User: I'd like to learn what makes a binder better against one target, a TlpA family protein disulfide reductase from Bacteroidota. What are the two starting sequences?

Model: The target chain, possibly one domain of the full protein, is: MKIKLLFVAVLIILSCNDKKKESALEIYDFEGLKPFLNKKDDKVHVVNFWATWCGPCVKELPHFEELHSKYKGGDVEVLLVSLDFPHQFETKLKPFIKERNLDPKVIVLDDVDSNSWIPKISKDWSGSIPATIIYKNDKRSFYEKSFTYEELEKELNKFLN
The binder, a 63-residue minibinder, starts as: QDIEDELERFLSGDADGFYERFDRFSDFAYDNYDDDIVDEYSGALRAMTDYYYDYERRLKAAQ

Predicted starting complex, target first:
């Protein structure tokens, strides 16, 4: 009697190489977001507000990914804060992160009290995205604009020196 | 112009399927984004998100 079942079992065992793609979203209201915006760790923090439905946001994401890759493991941390809405988490946001292999940390700001938190992030912010905070300890700059990589790195360099 | 017409259709709807109407508009806005009309698109996306937050606040208050 020839044993044909062994070939099937071996093939199944060798197919388990995608184990870490199922991650839960970290979802915060504004109070939960505040610690991410106020770290006193002597690192430069680049915080980008974006969403999957925001064309200019998605267009510039590669620049934040490039910055993240260049400074990975060093004195710069990149944080991507999604303003995607709860009904989009499973249908848009999670698939987008997976398909793009988005490496920078992603969290969600889910807070319907936008008239309260928008001015707390920056006094003159209109609430439009893309928007970016760069900060180190108490030094902070806010940008309501799209970046090229060169523009983004130029602003970052103001905090590294 | 087409983004403003689609926005008006989304904002004027009060029927069932709010989230489906939102996704239809947001998909249209994304698919039709163009650097040449960035200000018009930014204004439409602002109105979209303000309306969404207002809807969610009203829904929460009704419970």
């Amino acid at each position: 009697m020839k044993i044909k079942l062994l070939f099937v079992a071996v093939l199944i065992i060798l197919s388990c190489n995608d184990k870490k793609k199922e991650s839960a979203l970290e979802i915060y209201d504004f109070e939960g977001l505040k610690p991410f915006l106020n770290k006193k760790d002597d690192k430069v923090h680049v915080v980008n507000f974006w969403a999957t439905w925001c064309g200019p946001c998605v267009k510039e994401l590669p620049h934040f990914e490039e910055l993240h890759s260049k400074y990975k493991g060093g004195d710069v941390e990149v944080l991507l804060v999604s303003l995607d809405f709860p009904h989009q988490f499973e249908t848009k946001l999670k698939p987008f992160i997976k398909e793009r292999n988005l490496d920078p940390k992603v969290i969600v700001l889910d807070d319907v009290d936008s008239n309260s938190w928008i001015p707390k992030i920056s006094k003159d912010w209109s609430g439009s995205i893309p928007a970016t905070i760069i900060y180190k300890n108490d030094k902070r700059s806010f940008y309501e604009k799209s970046f090229t990589y060169e523009e983004l790195e130029k602003e970052l360099n103001k905090f590294l020196n | 112009q087409d983004i403003e017409d689609e926005l008006e259709r989304f904002l004027s709807g009060d029927a069932d399927g709010f989230y489906e109407r939102f996704d239809r508009f947001s998909d249209f806005a994304y698919d039709n984004y163009d650097d040449d009309i960035v200000d018009e698109y930014s204004g439409a996306l602002r109105a979209m998100t303000d309306y969404y937050y207002d809807y969610e606040r009203r829904l929460k208050a009704a419970q």
All structures and binding effects discussed here come from computation; none has been measured.

User: Where does the binder sit?

Model: Over the target's W53-C54-G55-P56 stretch, part of the Cys-X-X-Cys motif typical of thioredoxin-like proteins, and the surfaces beside it. Binder helix 2 brings Y19, F22 and D23 to the target's H87, D27 to K92, and Y30 to W53 through V58. In the loop that follows, Y33 covers G55 and P56 while D35 pairs with K59. Helix 3 lays L45, M48 and T49 against W53, R46 by S126 and G127, Y52 by F85 and H87, and Y53, E56 and R57 around V112.

User: Start with F22S/Y33N/M48W, made in the starting design. Would it be a step backward for this binder?

Model: Yes, predicted binding worsens by a large margin, and the start remains the best design so far. F22 touches the target's F85 and H87, Y33 its G55 and P56, and M48 its W53. The variant has no dependable modelled pose, so its new contacts can't be read. Serine and asparagine offer less greasy surface than the aromatics they replace, which may contribute, but the three mutations can't be separated.

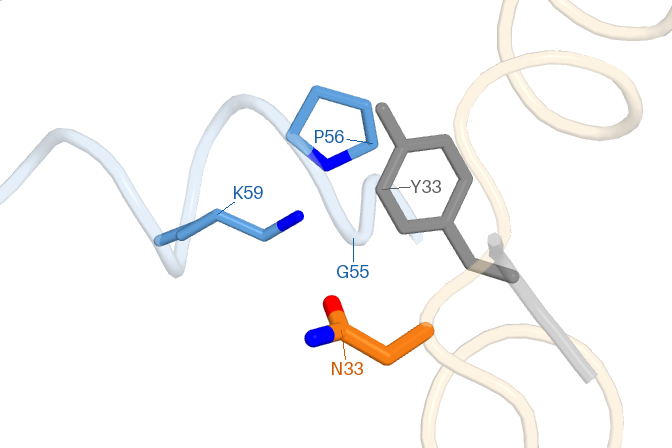
Close-up of Y33N, with the old side chain gray, the new one orange and the target's G55, P56 and K59 blue. The close-ups each come from a single predicted structure, whose polar contacts are dashed; only those that persist from model to model count as bonds in the text.

User: Next, Y19P/L45N, again in the starting design. Would it tighten or loosen the grip on the target?

Model: Loosen it, by a wide predicted margin, so nothing is carried forward. In helix 2, Y19 rests on the target's H87; in helix 3, L45 rests on W53. The variant's placement is too uncertain to show what replaces them. Proline fits poorly inside helices, a plausible reason for trouble, though L45N changes too and neither is isolated.

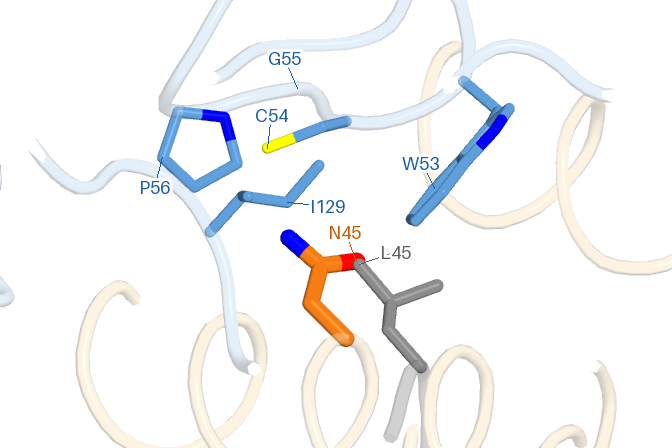
Close-up of L45N near the target's W53, C54, G55, P56 and I129.

User: Tell me whether the L45K/Y52F variant of the starting design gains or loses affinity for the target.

Model: It loses affinity, and the predicted loss is large; the start still leads. L45 contacts the target's W53, while Y52 touches F85 and H87 and also hydrogen-bonds to H87. Phenylalanine keeps the ring but has no hydroxyl, so it can't keep that bond, and lysine puts a charge where leucine was greasy. Either could hurt, but the model gives no trustworthy pose to decide between them.

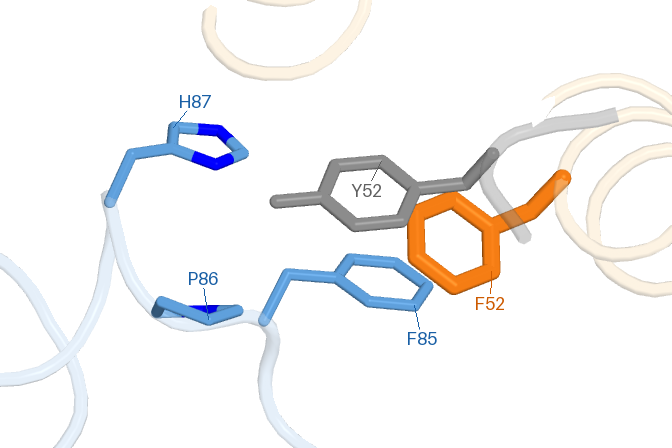
Close-up of Y52F beside the target's F85, P86 and H87.

User: When you have a moment, I would like to know how Y33W/L45N/D50Q compares with the starting design in its affinity for the target.

Model: It is predicted to outperform the start, and all three mutations carry forward as the best design so far. In the loop, W33 keeps Y33's contacts with the target's G55 and P56 and adds K59. In helix 3, N45 still touches W53, and position 50 has no steady target contact before or after. Elsewhere, the binder's Y41 now meets G55 and its K60 meets V112. Tryptophan's larger aromatic surface may help, but the gain belongs to the trio.

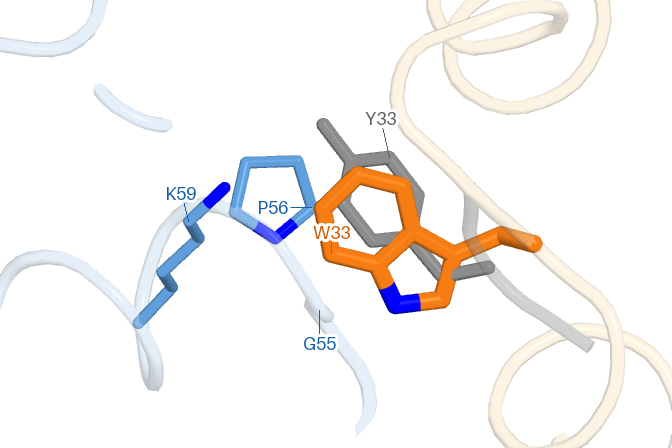
Close-up of Y33W against the target's G55, P56 and K59.

User: What happens to affinity for the target when Y19F/Y30F/Y52D is introduced into that new best?

Model: Affinity falls steeply, by prediction, and the best design so far is unchanged. The three tyrosines meet different parts of the target: Y19 touches H87, Y30 spans W53, C54, G55 and V58, and Y52 covers F85 and H87. No replacement contacts can be trusted. Aspartate swaps an aromatic ring for a small charged group, likely a poor match for F85, yet the two milder phenylalanine changes may also cost something.

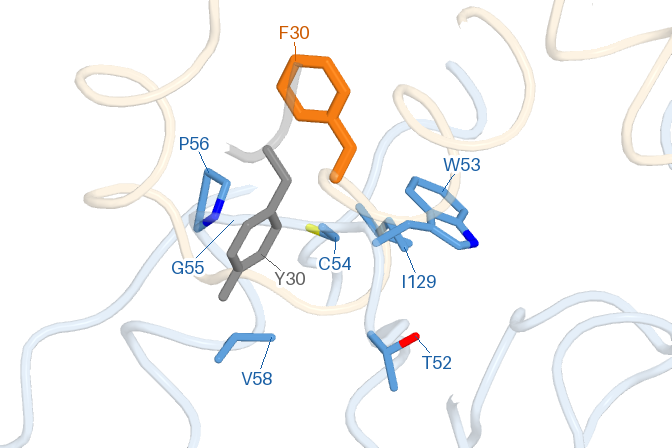
Close-up of Y30F, laid onto the earlier design's pose, with the target's T52, W53, C54, G55, P56, V58 and I129.

User: Would F22M/R46S/Y53E be a step backward for the best design so far?

Model: Yes, far backward in the predictions, so it is set aside. M22 keeps F22's contacts with the target's F85 and H87. S46 keeps R46's hydrogen bond to S128 but leaves S126. E53 still reaches V112 and hydrogen-bonds to S114, but loses F85. The binder's T49 also loses W53 and F85, while D23 and S26 gain bonds to Q88. Trading aromatic surface for charge at 53 may be part of the cost; the new polar bonds evidently don't make up for it.

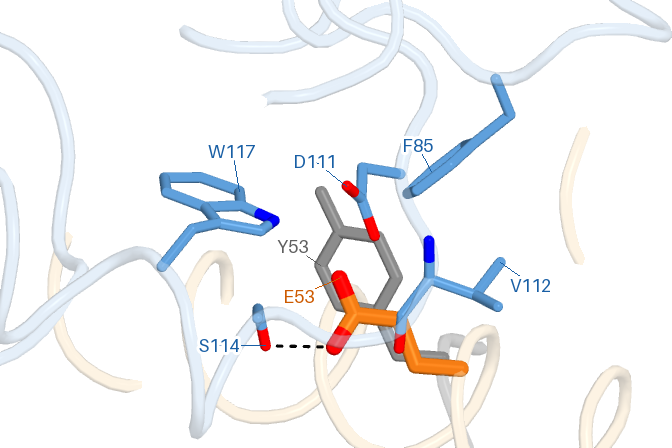
Close-up of Y53E near the target's F85, D111, V112, S114 and W117.

User: Now Y30L/N45W/M48W, in the same best design. Would it tighten or loosen the grip on the target?

Model: Loosen it, and the predicted drop is large; no change is kept. L30 holds on to the target's W53 but gives up C54, G55 and V58. The new tryptophans actually gain neighbours, W45 adding G127 and W48 adding F85. Meanwhile the binder's Y41 loses its contacts with G55 and P56. Leucine's smaller, non-aromatic side chain probably covers less than Y30 did, and extra bulk elsewhere doesn't compensate.

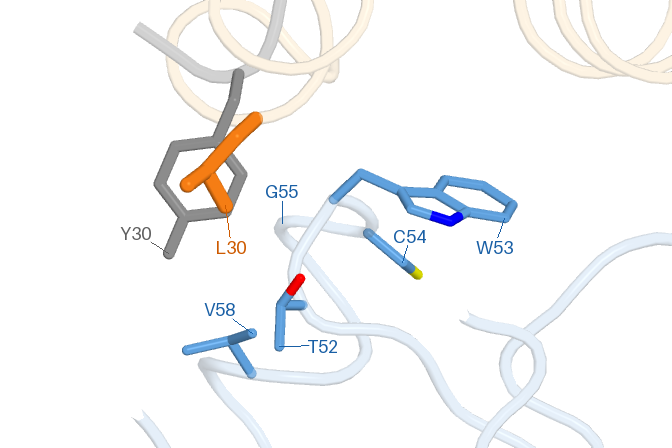
Close-up of Y30L at the target's T52, W53, C54, G55 and V58.

User: Tell me whether the Y30R/D35N/Y52I variant gains or loses affinity for the target.

Model: It loses affinity, with a large predicted fall, leaving the best design so far in place. Y30 lies across the target's W53, C54, G55 and V58, D35 forms a salt bridge with K59, and Y52 covers F85 and H87. Asparagine is uncharged, so it can't keep the salt bridge, and both tyrosines lose their rings. That is a reasonable explanation for the group, but the uncertain pose hides each mutation's share.

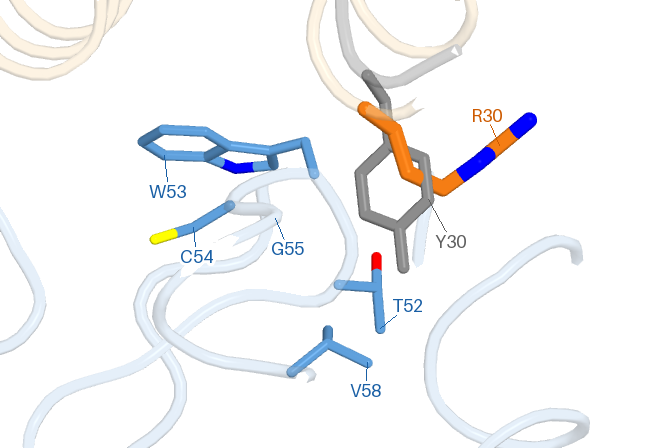
Close-up of Y30R with the target's T52, W53, C54, G55 and V58.

User: I would also like to know how D23N/Y41L/R46K compares with the best design so far in its affinity for the target.

Model: It falls far short in the predictions, and the reference stands. D23 hydrogen-bonds to the target's H87. Y41 bonds to the backbone of W53 and G55 and touches G55 and P56. R46 contacts S126 and bonds to S128. Leucine can't hydrogen-bond through its side chain, so Y41L likely sacrifices something real, though the other two changes are gentler rather than harmless, and no reliable pose separates them.

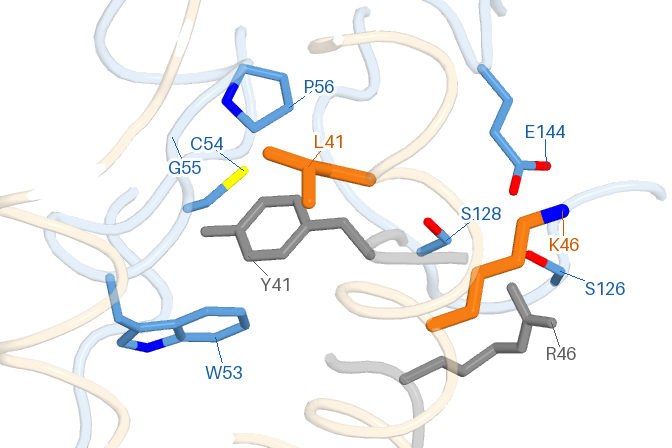
Close-up of R46K and Y41L near the target's W53, C54, G55, P56, S126, S128 and E144.

User: What happens to affinity for the target when Y53D/K60V is introduced into the best design so far?

Model: Affinity drops sharply, according to the predictions, so neither mutation stays. D53 keeps the target's V112 and hydrogen-bonds to S114, but loses Y53's contact with F85. V60 no longer holds the V112 contact that K60 made. The binder's Y30 also shifts, leaving W53, C54 and G55 for F96. A short charged side chain is probably a weak substitute for tyrosine beside F85, but the pair was tried together.

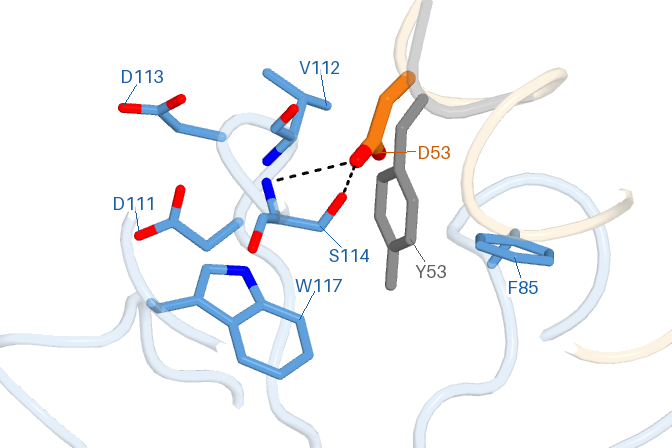
Close-up of Y53D among the target's F85, D111, V112, D113, S114 and W117.

User: Would F22Y/Y41F/R46W be a step backward for this binder?

Model: Yes, predicted binding is much worse, and the best design so far holds. F22 sits on the target's F85 and H87, Y41 bonds to the backbone of W53 and G55, and R46 lies by S126 and S128. Y41F removes only a hydroxyl, and with it the means to make those bonds; R46W removes a positive charge. Either may matter, as may F22Y, and the pose is too doubtful to choose.

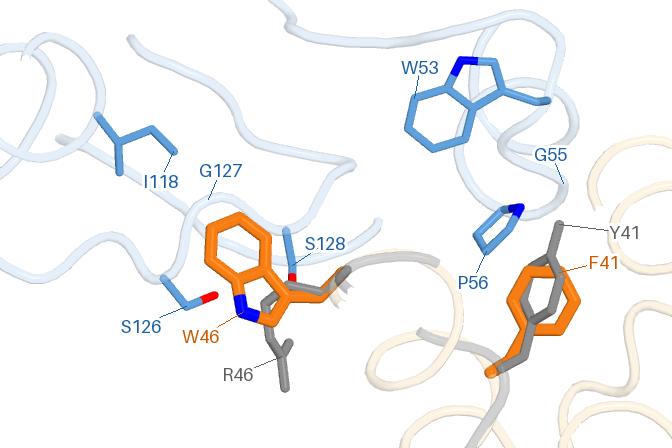
Close-up of R46W and Y41F near the target's W53, G55, P56, I118, S126, G127 and S128.

User: Would D14G/S42K tighten or loosen the grip on the target?

Model: Tighten it, by prediction. Both mutations join Y33W/L45N/D50Q in the best design so far. Position 14, in a loop, has no steady target contact either way. In helix 3, S42 only grazes the target's S128, whereas K42 lightly reaches S128, I129, P130 and E144. Lysine's positive charge near negative E144 could help, but the contacts are slight and D14G's share is unknown.

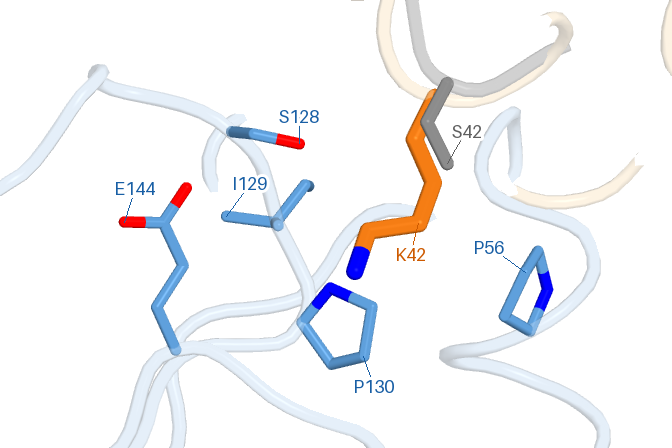
Close-up of S42K beside the target's P56, S128, I129, P130 and E144.

User: Tell me whether Y19P/D36L/K60R, made in this updated best, gains or loses affinity for the target.

Model: It loses affinity, and by a lot in the predictions; the updated best remains. P19 still touches the target's H87, and position 36 makes no steady contact. R60 swaps K60's contact with V112 for a salt bridge with D110. Elsewhere, D35 loses its salt bridge with K59 and Y41 loses its bond to W53's backbone. Those losses may outweigh the new salt bridge, but they can't be assigned to one mutation.

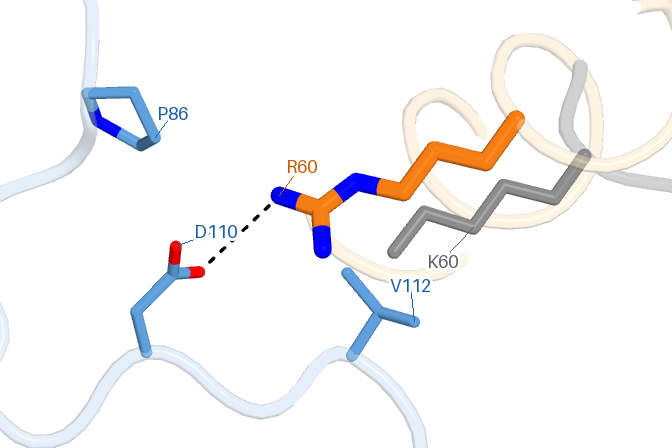
Close-up of K60R near the target's P86, D110 and V112.

User: How does Y19P/I37N/K60R compare with the best design so far in its affinity for the target?

Model: It falls plainly short, as predicted, though not drastically, and isn't adopted. P19 retains the target's H87, R60 retains V112, and position 37 has no steady contact before or after. The binder's Y52 even gains contact and a hydrogen bond with H87. The listed contacts therefore don't explain the loss; proline's poor fit in a helix is one possible reason.

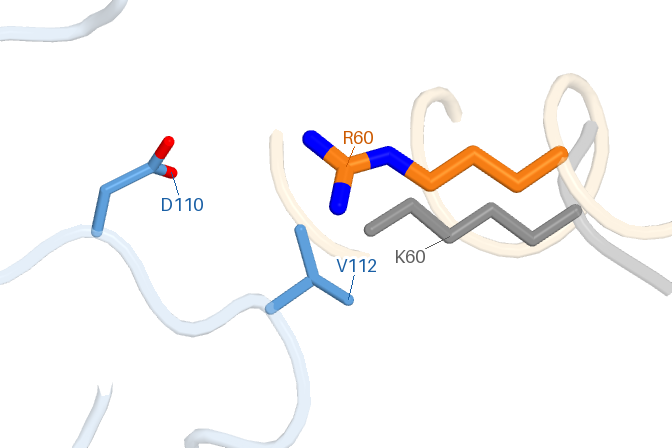
Close-up of K60R beside the target's D110 and V112.

User: What happens to affinity for the target when Y19P/T49Q is introduced into the best design so far?

Model: Affinity falls, a plain predicted loss rather than a huge one, and the reference is kept. P19 still meets the target's H87, and Q49 still meets W53 and F85, just as T49 does. The binder's R46 trades its contact with S126 for a hydrogen bond to that residue's backbone, and Y52 gains a bond to H87. Again, the contacts give no clear reason.

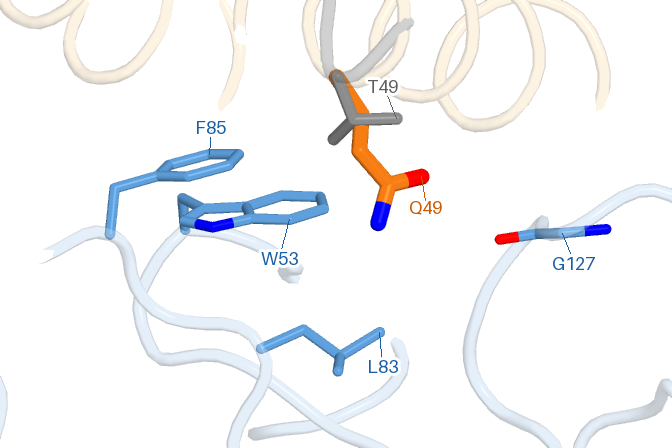
Close-up of T49Q near the target's W53, L83, F85 and G127.

User: Would D5E/Y19P/D34E be a step backward?

Model: Yes, a long one in the predictions, so the best design so far is unaltered. Positions 5 and 34 lack steady target contacts, and both changes preserve negative charge. P19 stays on the target's H87, but the binder's Y30 and T49 both lose W53. That lost aromatic contact may account for some of the damage; which mutation causes it is unresolved.

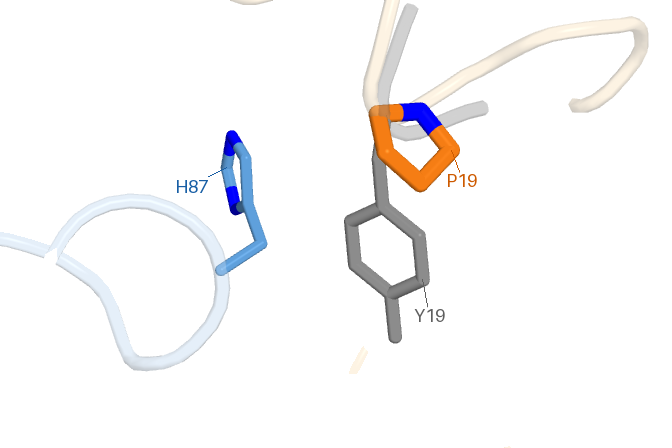
Close-up of Y19P at the target's H87.

User: Would Y19P/R21A/K60R tighten or loosen the grip on the target?

Model: Loosen it, with another large predicted loss, and none of it is retained. P19 again touches the target's H87, while position 21 has no steady contact in either version. R60 loses K60's hold on V112, and the binder's F22 moves off H87 and onto W53. Y52 picks up H87, but that doesn't rescue the variant. Weaker contact at V112 may contribute.

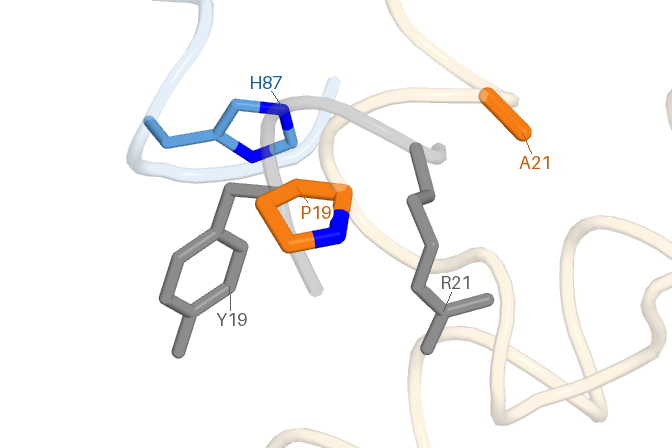
Close-up of Y19P and R21A near the target's H87.

User: Tell me whether the D23F/V38I/M48H variant gains or loses affinity for the target.

Model: It loses affinity, heavily by prediction, and the best design so far stands. D23 hydrogen-bonds to the target's H87, V38 just brushes P56, and M48 rests on W53. Phenylalanine can't make D23's side-chain bond, a likely cost. V38I is a small change between greasy side chains, and M48H is more polar, but without a dependable pose their effects stay tangled.

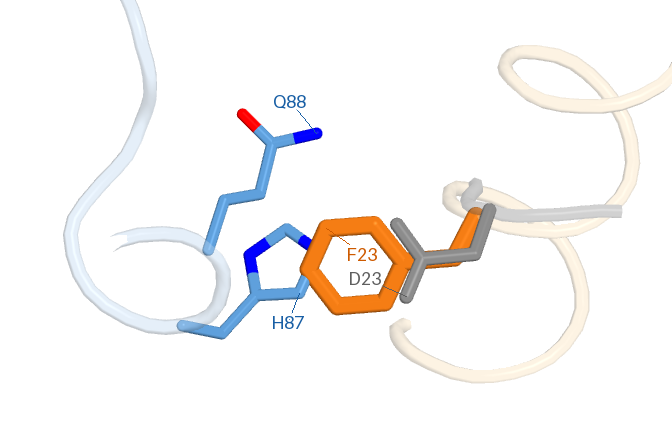
Close-up of D23F, laid onto the earlier design's pose, with the target's H87 and Q88.

User: With every trial covered, which design comes out best?

Model: The one carrying D14G, Y33W, S42K, L45N and D50Q, which is predicted to bind better than the start. Its sequence is: QDIEDELERFLSGGADGFYERFDRFSDFAYDNWDDDIVDEYKGANRAMTQYYYDYERRLKAAQ

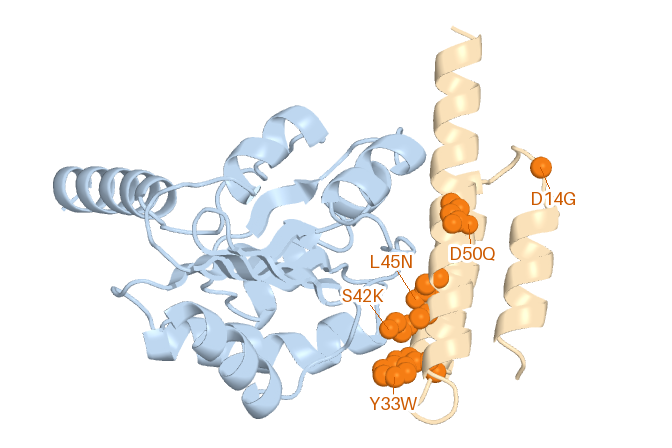
The whole final complex, with the target pale blue, the binder pale orange and the side chains that differ from the start shown as orange spheres.

User: So what does this target want from a binder?

Model: The predictions favor an aromatic surface with a few well-placed polar groups. Around the target's W53 to V58, keep Y30 and Y41 and place tryptophan at 33; every replacement tried at 30 or 41 sits in a losing group. Near F85 and H87, keep F22, Y52 and Y53 aromatic, and avoid acids at 52 and 53. Even so, aromaticity alone may not suffice, since groups with F22Y, Y30F, Y41F or Y52F also lose.

For polar partners, D23 suits H87, D35 suits K59, and R46 suits the S126 to S128 edge. D27 by K92, and E56 and R57 by V112, also make contacts, but were never varied. Keep M48 against W53, and K60 by V112. Position 45 tolerates asparagine in the best design, whereas lysine and tryptophan appear only in losing groups. Lysine at 42 looks favorable beside E144, with its share uncertain.

Avoid proline at 19: every group containing it loses, even when H87 is still touched. Because mutations always came in groups, these are leanings, not isolated effects. Nor is counting contacts enough, since several losing variants gained some.